# Mutating a minibinder against an Activator of Hsp90 ATPase homologue domain

The starting design is an 87-residue minibinder that lays its fourth strand alongside a strand of its target, an Activator of Hsp90 ATPase homologue 1/2-like C-terminal domain-containing protein. Every structure and binding outcome here comes from computation, with nothing measured in the lab.

Target sequence: MQEGLVVRRETHVSAPPAAVFALLTDPEKILRWMGTEADVEPKPEGLYLVNVTGARFARGSFREVVPVHRLAYSFGWDDSDVVPPGSSLVEIDLIEQPDGTLVRLTHSGLPNAEQCAGHAEGWAHYLDRLSEVAAGRDPGPDPWHGRTG

Starting binder: MSSVSYGGVTLSLRQPDFARDTAVIEARRPDGSVRAVAVRDPADEEGIRRALIPLKASFESEEDYRAAREAAREAFRRDYLEARRAQ

Predicted starting complex, target first:
Amino acid sequence: MQEGLVVRRETHVSAPPAAVFALLTDPEKILRWMGTEADVEPKPEGLYLVNVTGARFARGSFREVVPVHRLAYSFGWDDSDVVPPGSSLVEIDLIEQPDGTLVRLTHSGLPNAEQCAGHAEGWAHYLDRLSEVAAGRDPGPDPWHGRTG
Amino acid sequence: MSSVSYGGVTLSLRQPDFARDTAVIEARRPDGSVRAVAVRDPADEEGIRRALIPLKASFESEEDYRAAREAAREAFRRDYLEARRAQ
Repeated sequence: MQEGLVVRRETHVSAPPAAVFALLTDPEKILRWMGTEADVEPKPEGLYLVNVTGARFARGSFREVVPVHRLAYSFGWDDSDVVPPGSSLVEIDLIEQPDGTLVRLTHSGLPNAEQCAGHAEGWAHYLDRLSEVAAGRDPGPDPWHGRTG
Repeated sequence: MSSVSYGGVTLSLRQPDFARDTAVIEARRPDGSVRAVAVRDPADEEGIRRALIPLKASFESEEDYRAAREAAREAFRRDYLEARRAQ
């Protein structure tokens, strides 16, 4: 099955679910691991807007927000006709573990395999940075700063 | 650290990182929603100025934005430098 291929990624982070949830929903905390500007209203129909690279805005709206446990928001890029704002769906579940949180991400509704591969690479990059921040470490400057679509 | 408020929007300097000379400026709007912008080199008024540009969209009035911008430019740089010296 491959209509709108699905990116699935799980990563363990060394922080409790509430702290990870804050890193995903508090604009100033988002900027610790992803982007240069964030306008995020984590409530149903709330805005999701992040300048992910300093040169490229991701935009969508929240579909579901279960505090501490789960987020779902639509997703796309302001500068893309291929994955325009609202054209795909990101879902994140936070599962408590004895020593942290399992972050389960699903990104669906992408139009083809090339977009799935690119977004899989993007999520790998940024979830690694999230893991560093959640552990209290400094991920350093984002080497992807300035990337365009 | 200080904050400035105009037109119901509050600008705050948050999360200073003195090792890298970075921070975040947060705009809290009347409905409680927040826009945050990374600041590179908050010790320099140009760094503060650049970070304030995207926050114009958080204000309904350009007059309120200009007042907030003018108040924030000097205050945030000063407060960052004072906090860095106390580090």

Binder A36 and A38 make backbone hydrogen bonds with target A38 and T36, respectively. Around this pairing, four binder arginines form salt bridges: R14 with target E28, R20 with target D138, R29 with target D39, and R35 with target E37 and D39. Binder D17, E26 and D31 sit near acidic target residues.

Mutations always refer to the binder. Each trial is compared with the reference, meaning the best design so far, initially the starting one.

## Trial 1: A19E and E60P

Both mutations replace loop residues that have no consistent contact with the target. The variant is a far poorer predicted binder, with no reliable placement on the target. Added charge or a stiffer loop could be responsible, but the pair cannot separate them.

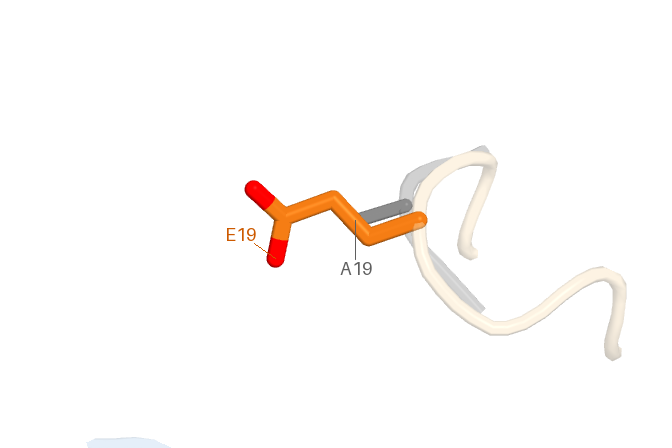
A19E on the reference pose, with no target residue close enough to draw; close-ups show old side chains in gray, new ones in orange and target residues in blue. Only one of the repeated predictions is pictured each time, with dashes for its possible hydrogen bonds; the description keeps to bonds found in a majority of the models.

## Trial 2: A57S

Binder A57, in the first helix, makes no lasting contact with the target. With serine there, the modelled interface deteriorates sharply and the docking becomes uncertain. Serine favors helices less than alanine does, but the contacts offer no explanation.

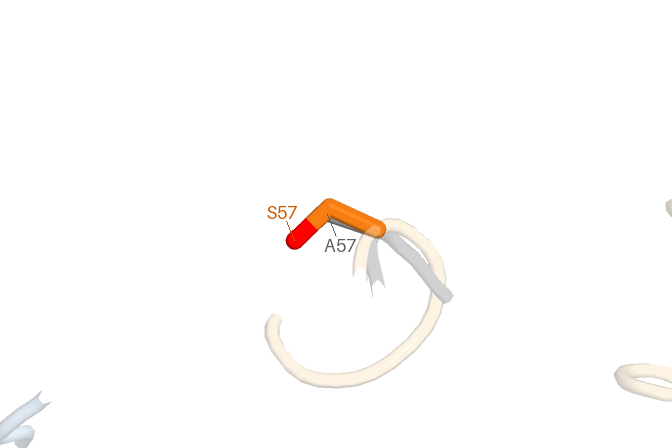
A57S laid onto the reference pose, with no target residue near enough to show.

## Trial 3: A19E

This time the loop alanine, which does not engage the target, changes alone. Again the result is a much poorer predicted binder without a dependable pose, so E60P is not needed for such a loss. Repulsion is plausible, since this loop passes target D138.

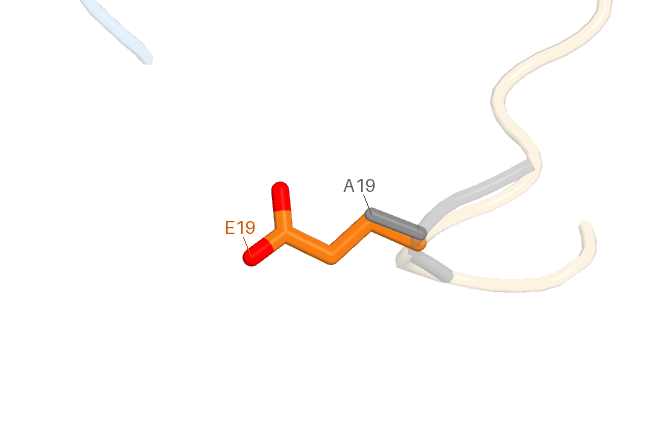
A19E superimposed on the reference pose, with no target residue in drawing range.

## Trial 4: A19E and A38I

The same loop mutation is joined by one at binder A38, which rests against target T36 and hydrogen bonds to its backbone. The modelled interface improves, and both mutations enter the reference.

Binder I38 keeps those contacts and also reaches target L31. Binder E19 sits near the similarly charged target D138, and binder Q15 loses its hydrogen bond to target R32. Since A19E alone does badly, the gain probably comes from isoleucine, a good strand former that adds hydrophobic contact.

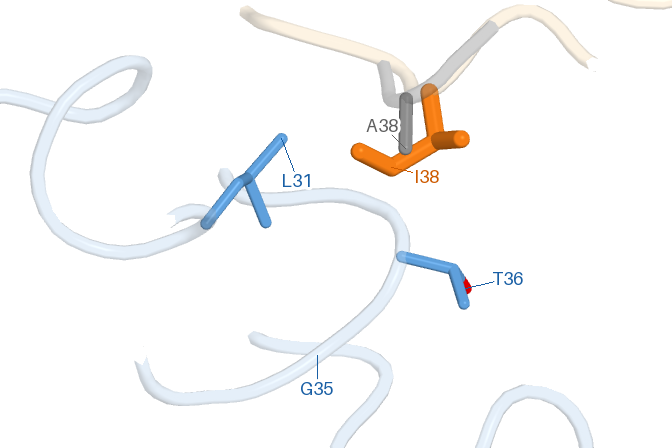
A38I with target L31, G35 and T36.

## Trial 5: A36L

Binder A36 now lies against target P27 and E28 while pairing with the backbone of target A38. Leucine makes a far poorer predicted binder, and no convincing complex emerges. A likely reading is that extra bulk here hinders the close approach of the two strands.

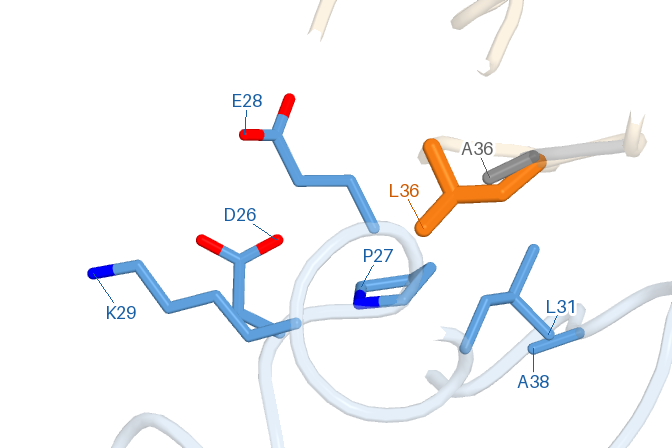
A36L on the reference pose, among target D26, P27, E28, K29, L31 and A38.

## Trial 6: A36I and P54F

Isoleucine replaces the alanine beside target P27 and E28, and phenylalanine replaces a first-helix proline that touches target E37. The modelled interface deteriorates severely, leaving the binder's position unresolved. Both side chains grow, so crowding at either site is possible.

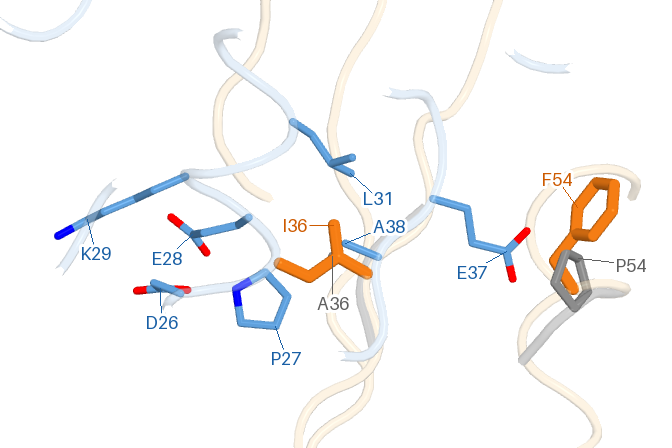
A36I and P54F on the reference pose, with target D26, P27, E28, K29, L31, E37 and A38.

## Trial 7: R29N and R35E

Binder R29 forms a salt bridge with target D39, and binder R35 bridges to both target E37 and D39. The double mutant is a much poorer predicted binder and has no trustworthy pose. Removing two positive charges and adding a negative one probably turns attraction to this acidic strand into repulsion.

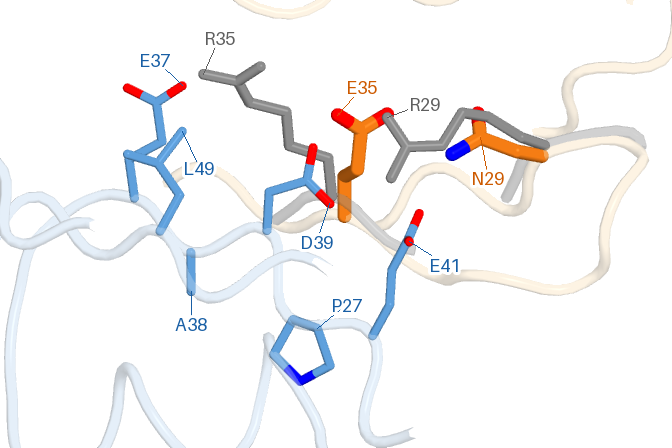
R35E and R29N on the reference pose, with target P27, E37, A38, D39, E41 and L49.

## Trial 8: A36Y and V37F

Aromatic rings replace binder A36, next to target P27 and E28, and binder V37, which leans on target E37. The modelled interface deteriorates greatly.

Both new residues keep the old contacts, including the backbone pairing. However, binder Q15 loses its hydrogen bond to the target E28 backbone and its contact with target R32, while binder R20 settles against target D138. The rings may be accommodated only by shifting the binder.

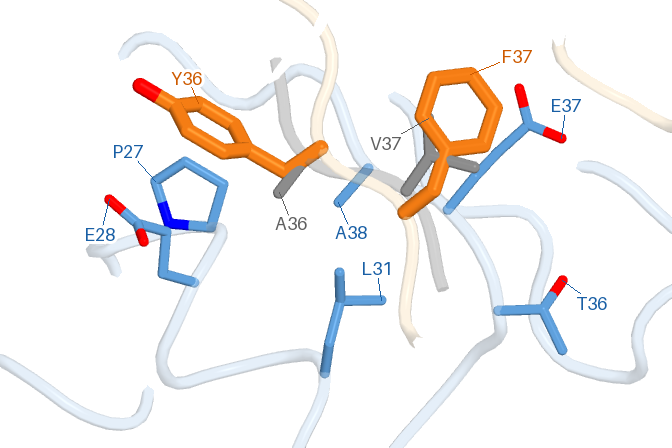
A36Y and V37F with target P27, E28, L31, T36, E37 and A38.

## Trial 9: Q15F and A36N

Binder Q15 touches target E28 and R32 and hydrogen bonds to the former's backbone; binder A36 is part of the strand pairing. Changing both gives a far poorer predicted binder that cannot be placed reliably. Phenylalanine has no hydrogen-bonding side chain and asparagine is larger than alanine, so either could contribute.

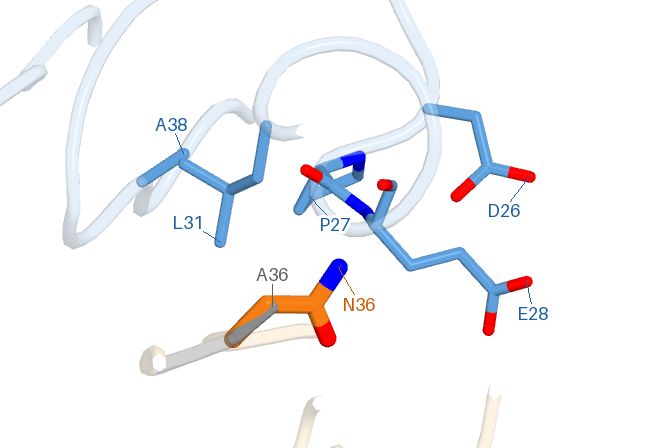
A36N on the reference pose, near target D26, P27, E28, L31 and A38.

## Trial 10: V34M and R35N

On the fourth strand, binder V34 touches target P27, and binder R35 pairs with target E37 and D39. The modelled interface deteriorates heavily, with no clear docking. As in trial 7, losing the arginine's salt bridges is a likely cause, though neither trial isolates it.

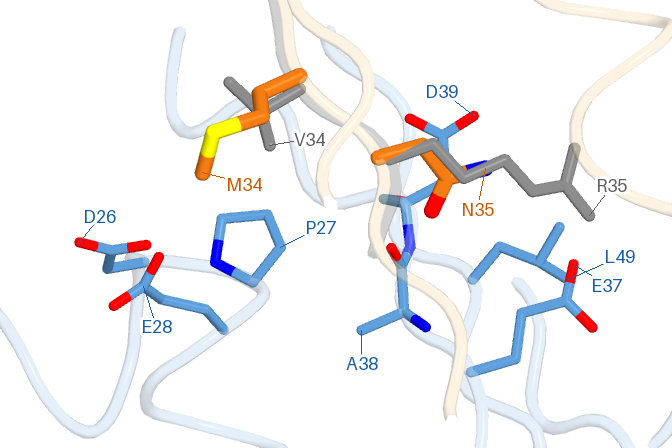
R35N and V34M on the reference pose, with target D26, P27, E28, E37, A38, D39 and L49.

## Trial 11: R14N

Binder R14, on the second strand, lies against target E28 and forms a salt bridge with it. Asparagine leaves the modelled interface about as good as before, and the reference stays.

Binder N14 still touches target E28, now through a hydrogen bond. Binder E26 also comes against that glutamate and is no longer near target D26. A neutral polar partner apparently suffices at position 14.

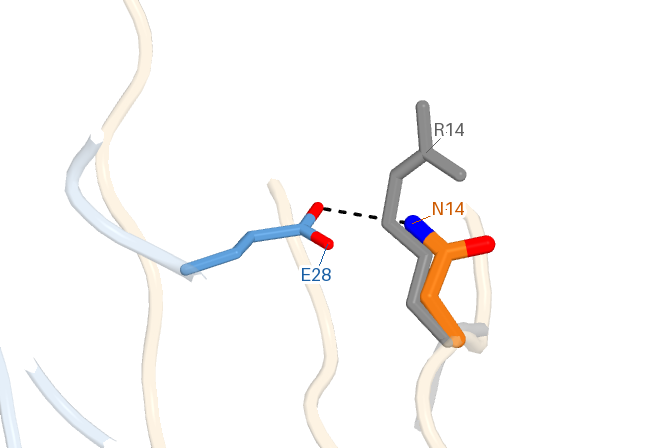
R14N beside target E28.

## Trial 12: R40K and P54A

Binder R40, on the fourth strand, only grazes target T36 and H145, while binder P54 rests on target E37. This pair yields a much poorer predicted binder.

Binder K40 hydrogen bonds to target H145, and binder Q15 regains its bond to target R32, but binder A54 hardly reaches target E37. Losing the proline's contact or rigidity may outweigh the new bonds, though the lysine could also be responsible.

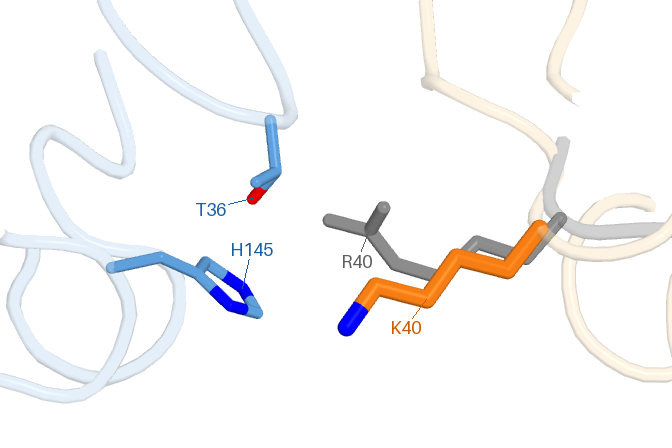
R40K with target T36 and H145.

## Trial 13: R50E

This mutation reverses the charge of a first-helix residue with no regular target contact. The variant is a better predicted binder and becomes the reference. Binder E50 does not engage the target either, so the contacts leave the gain unexplained; an effect within the binder is possible.

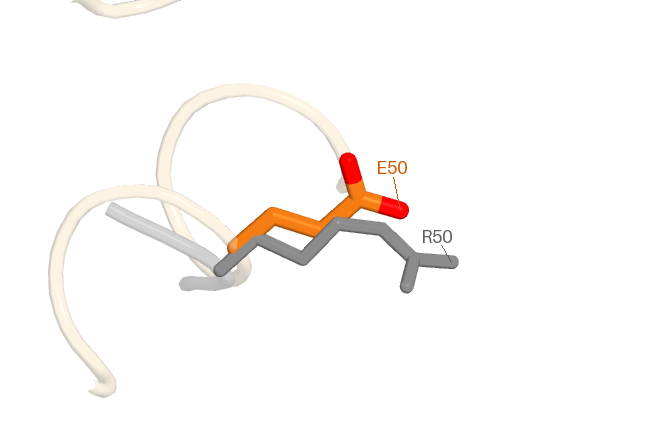
R50E, with no target residue close enough to draw.

## Trial 14: R20N and V37Y

Binder R20 reaches from its loop to form a salt bridge with target D138 and lie along target G140 and P141. Binder V37 touches target E37. With both replaced, the modelled interface deteriorates drastically and the pose is uncertain. The missing charge, the bulky ring or both may be at fault.

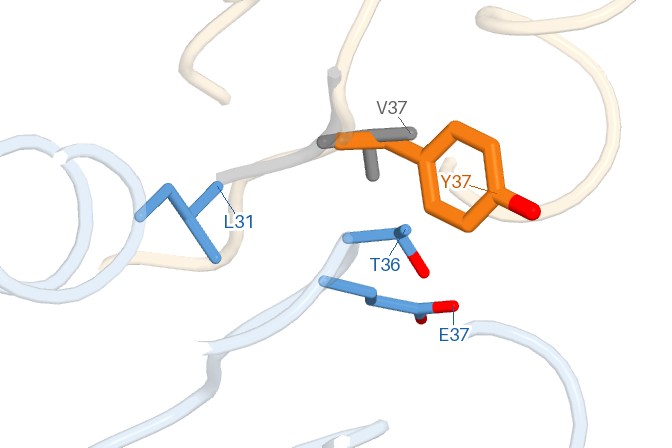
V37Y on the reference pose, with target L31, T36 and E37.

## Trial 15: R20M and R40I

Two binder arginines become hydrophobic: R20, the partner of target D138, and R40, which brushes target T36 and H145. The outcome is a far poorer predicted binder.

Binder M20 retains only the contact with target P141, and binder I40 has no lasting partner. The lost salt bridge is a plausible cause, perhaps compounded by leaving binder D17 and E19 near target D138 without a balancing charge.

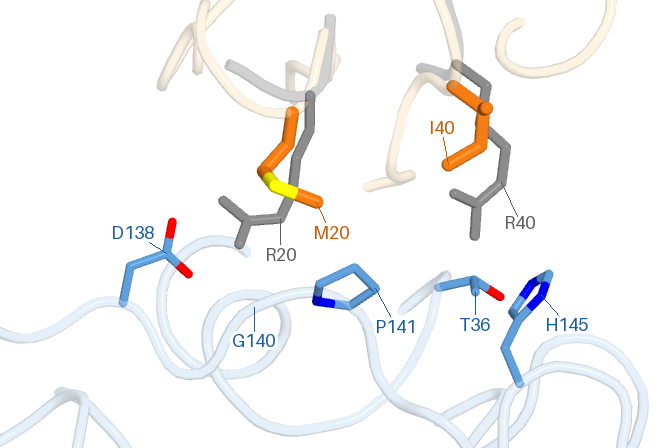
R20M and R40I with target T36, D138, G140, P141 and H145.

## Trial 16: A36V and V37E

These mutations replace the binder alanine against target P27 and E28 and the binder valine against target E37. The modelled interface deteriorates steeply, and no credible arrangement remains. Valine adds bulk at position 36, while the new glutamate would face the target's own, so crowding and repulsion are both candidates.

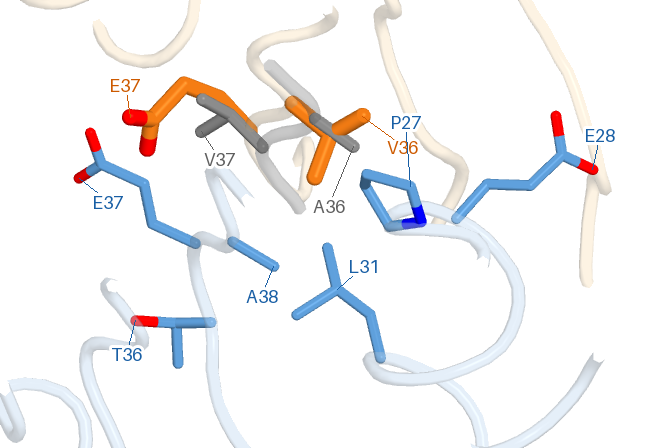
A36V and V37E on the reference pose, with target P27, E28, L31, T36, E37 and A38.

## Trial 17: A36Y

Tyrosine alone now replaces the binder alanine beside target P27 and E28. It gives a much poorer predicted binder, this time without the defined pose seen in trial 8. Together with A36L, this suggests that the site has little spare room.

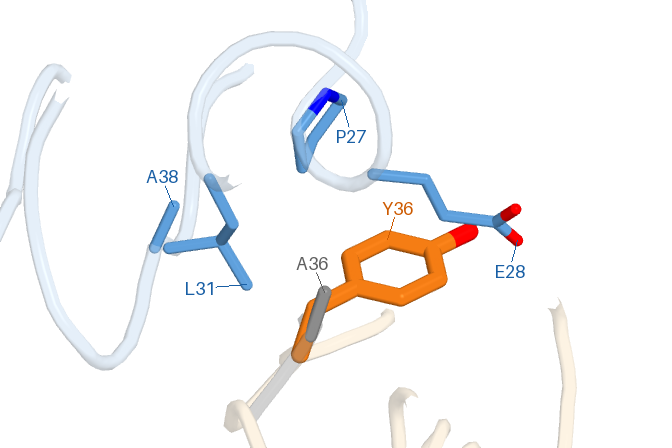
A36Y with target P27, E28, L31 and A38.

## Trial 18: R40Y and P54G

Binder R40 has glancing contacts with target T36 and H145, and binder P54 sits against target E37. The variant is a poorer predicted binder.

Binder Y40 skims the same two residues, while binder G54 keeps only a faint contact with target E37. This resembles trial 12, and glycine may also loosen the helix, but neither mutation is tested alone.

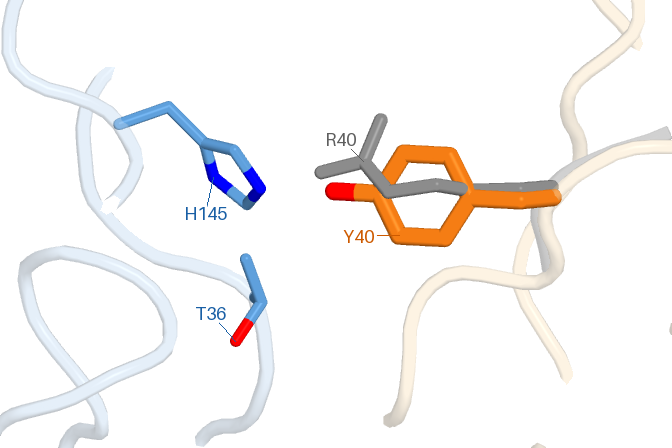
R40Y near target T36 and H145.

## Trial 19: E26R and V34T

Binder E26, on the third strand, sits near two acidic residues, target D26 and E28. Binder V34 touches target P27. The modelled interface improves, and both mutations are kept.

Binder R26 forms a salt bridge with target E28, while binder T34 only lightly touches target D26, P27, A38, D39 and V40. Exchanging repulsion for attraction is the likelier explanation, although the threonine's share is unknown.

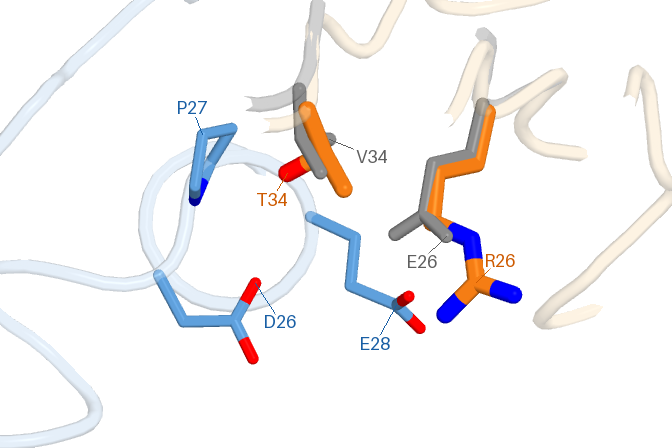
V34T and E26R with target D26, P27 and E28.

## The final design

The best design overall comes from trial 19 and carries A19E, E26R, V34T, A38I and R50E. It is a far better predicted binder than the start, with a confidently modelled interface. In it, binder R29 also bridges to target E41, and binder R40 hydrogen bonds to target H145.

Final binder: MSSVSYGGVTLSLRQPDFERDTAVIRARRPDGSTRAVIVRDPADEEGIREALIPLKASFESEEDYRAAREAAREAFRRDYLEARRAQ

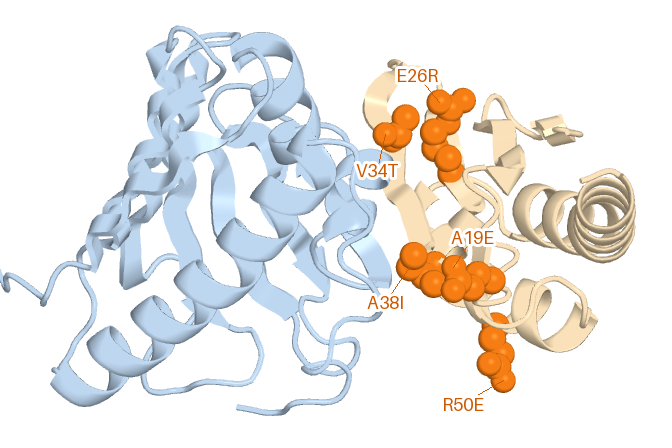
The final complex, with the target in pale blue, the binder in pale orange and side chains that differ from the start as orange spheres.

## What this target wants from a binder

The predictions favor a binder strand paired with target T36 through A38. Binder position 36 does best as alanine, since every variant with something larger there fares much worse. Position 38 suits isoleucine, whose hydrophobic side chain reaches target L31.

Around that strand, the predictions favor positive charge aimed at specific carboxylates: binder R26 at target E28, binder R29 and R35 at target E37, D39 and E41, and binder R20 at target D138. Most of this evidence comes from paired mutations. Position 14 also accepts neutral asparagine, and the unexplained gain from R50E shows that more positive charge is not always favored.

Binder Q15, V37, R40 and P54 are sensible to keep, though none is changed alone. The predictions argue against bulk at position 36, aromatic or acidic residues at 37, and removing the arginines at 20, 29 and 35. Positions without direct contacts need care too, as A57S and A19E each cause a large predicted loss on their own.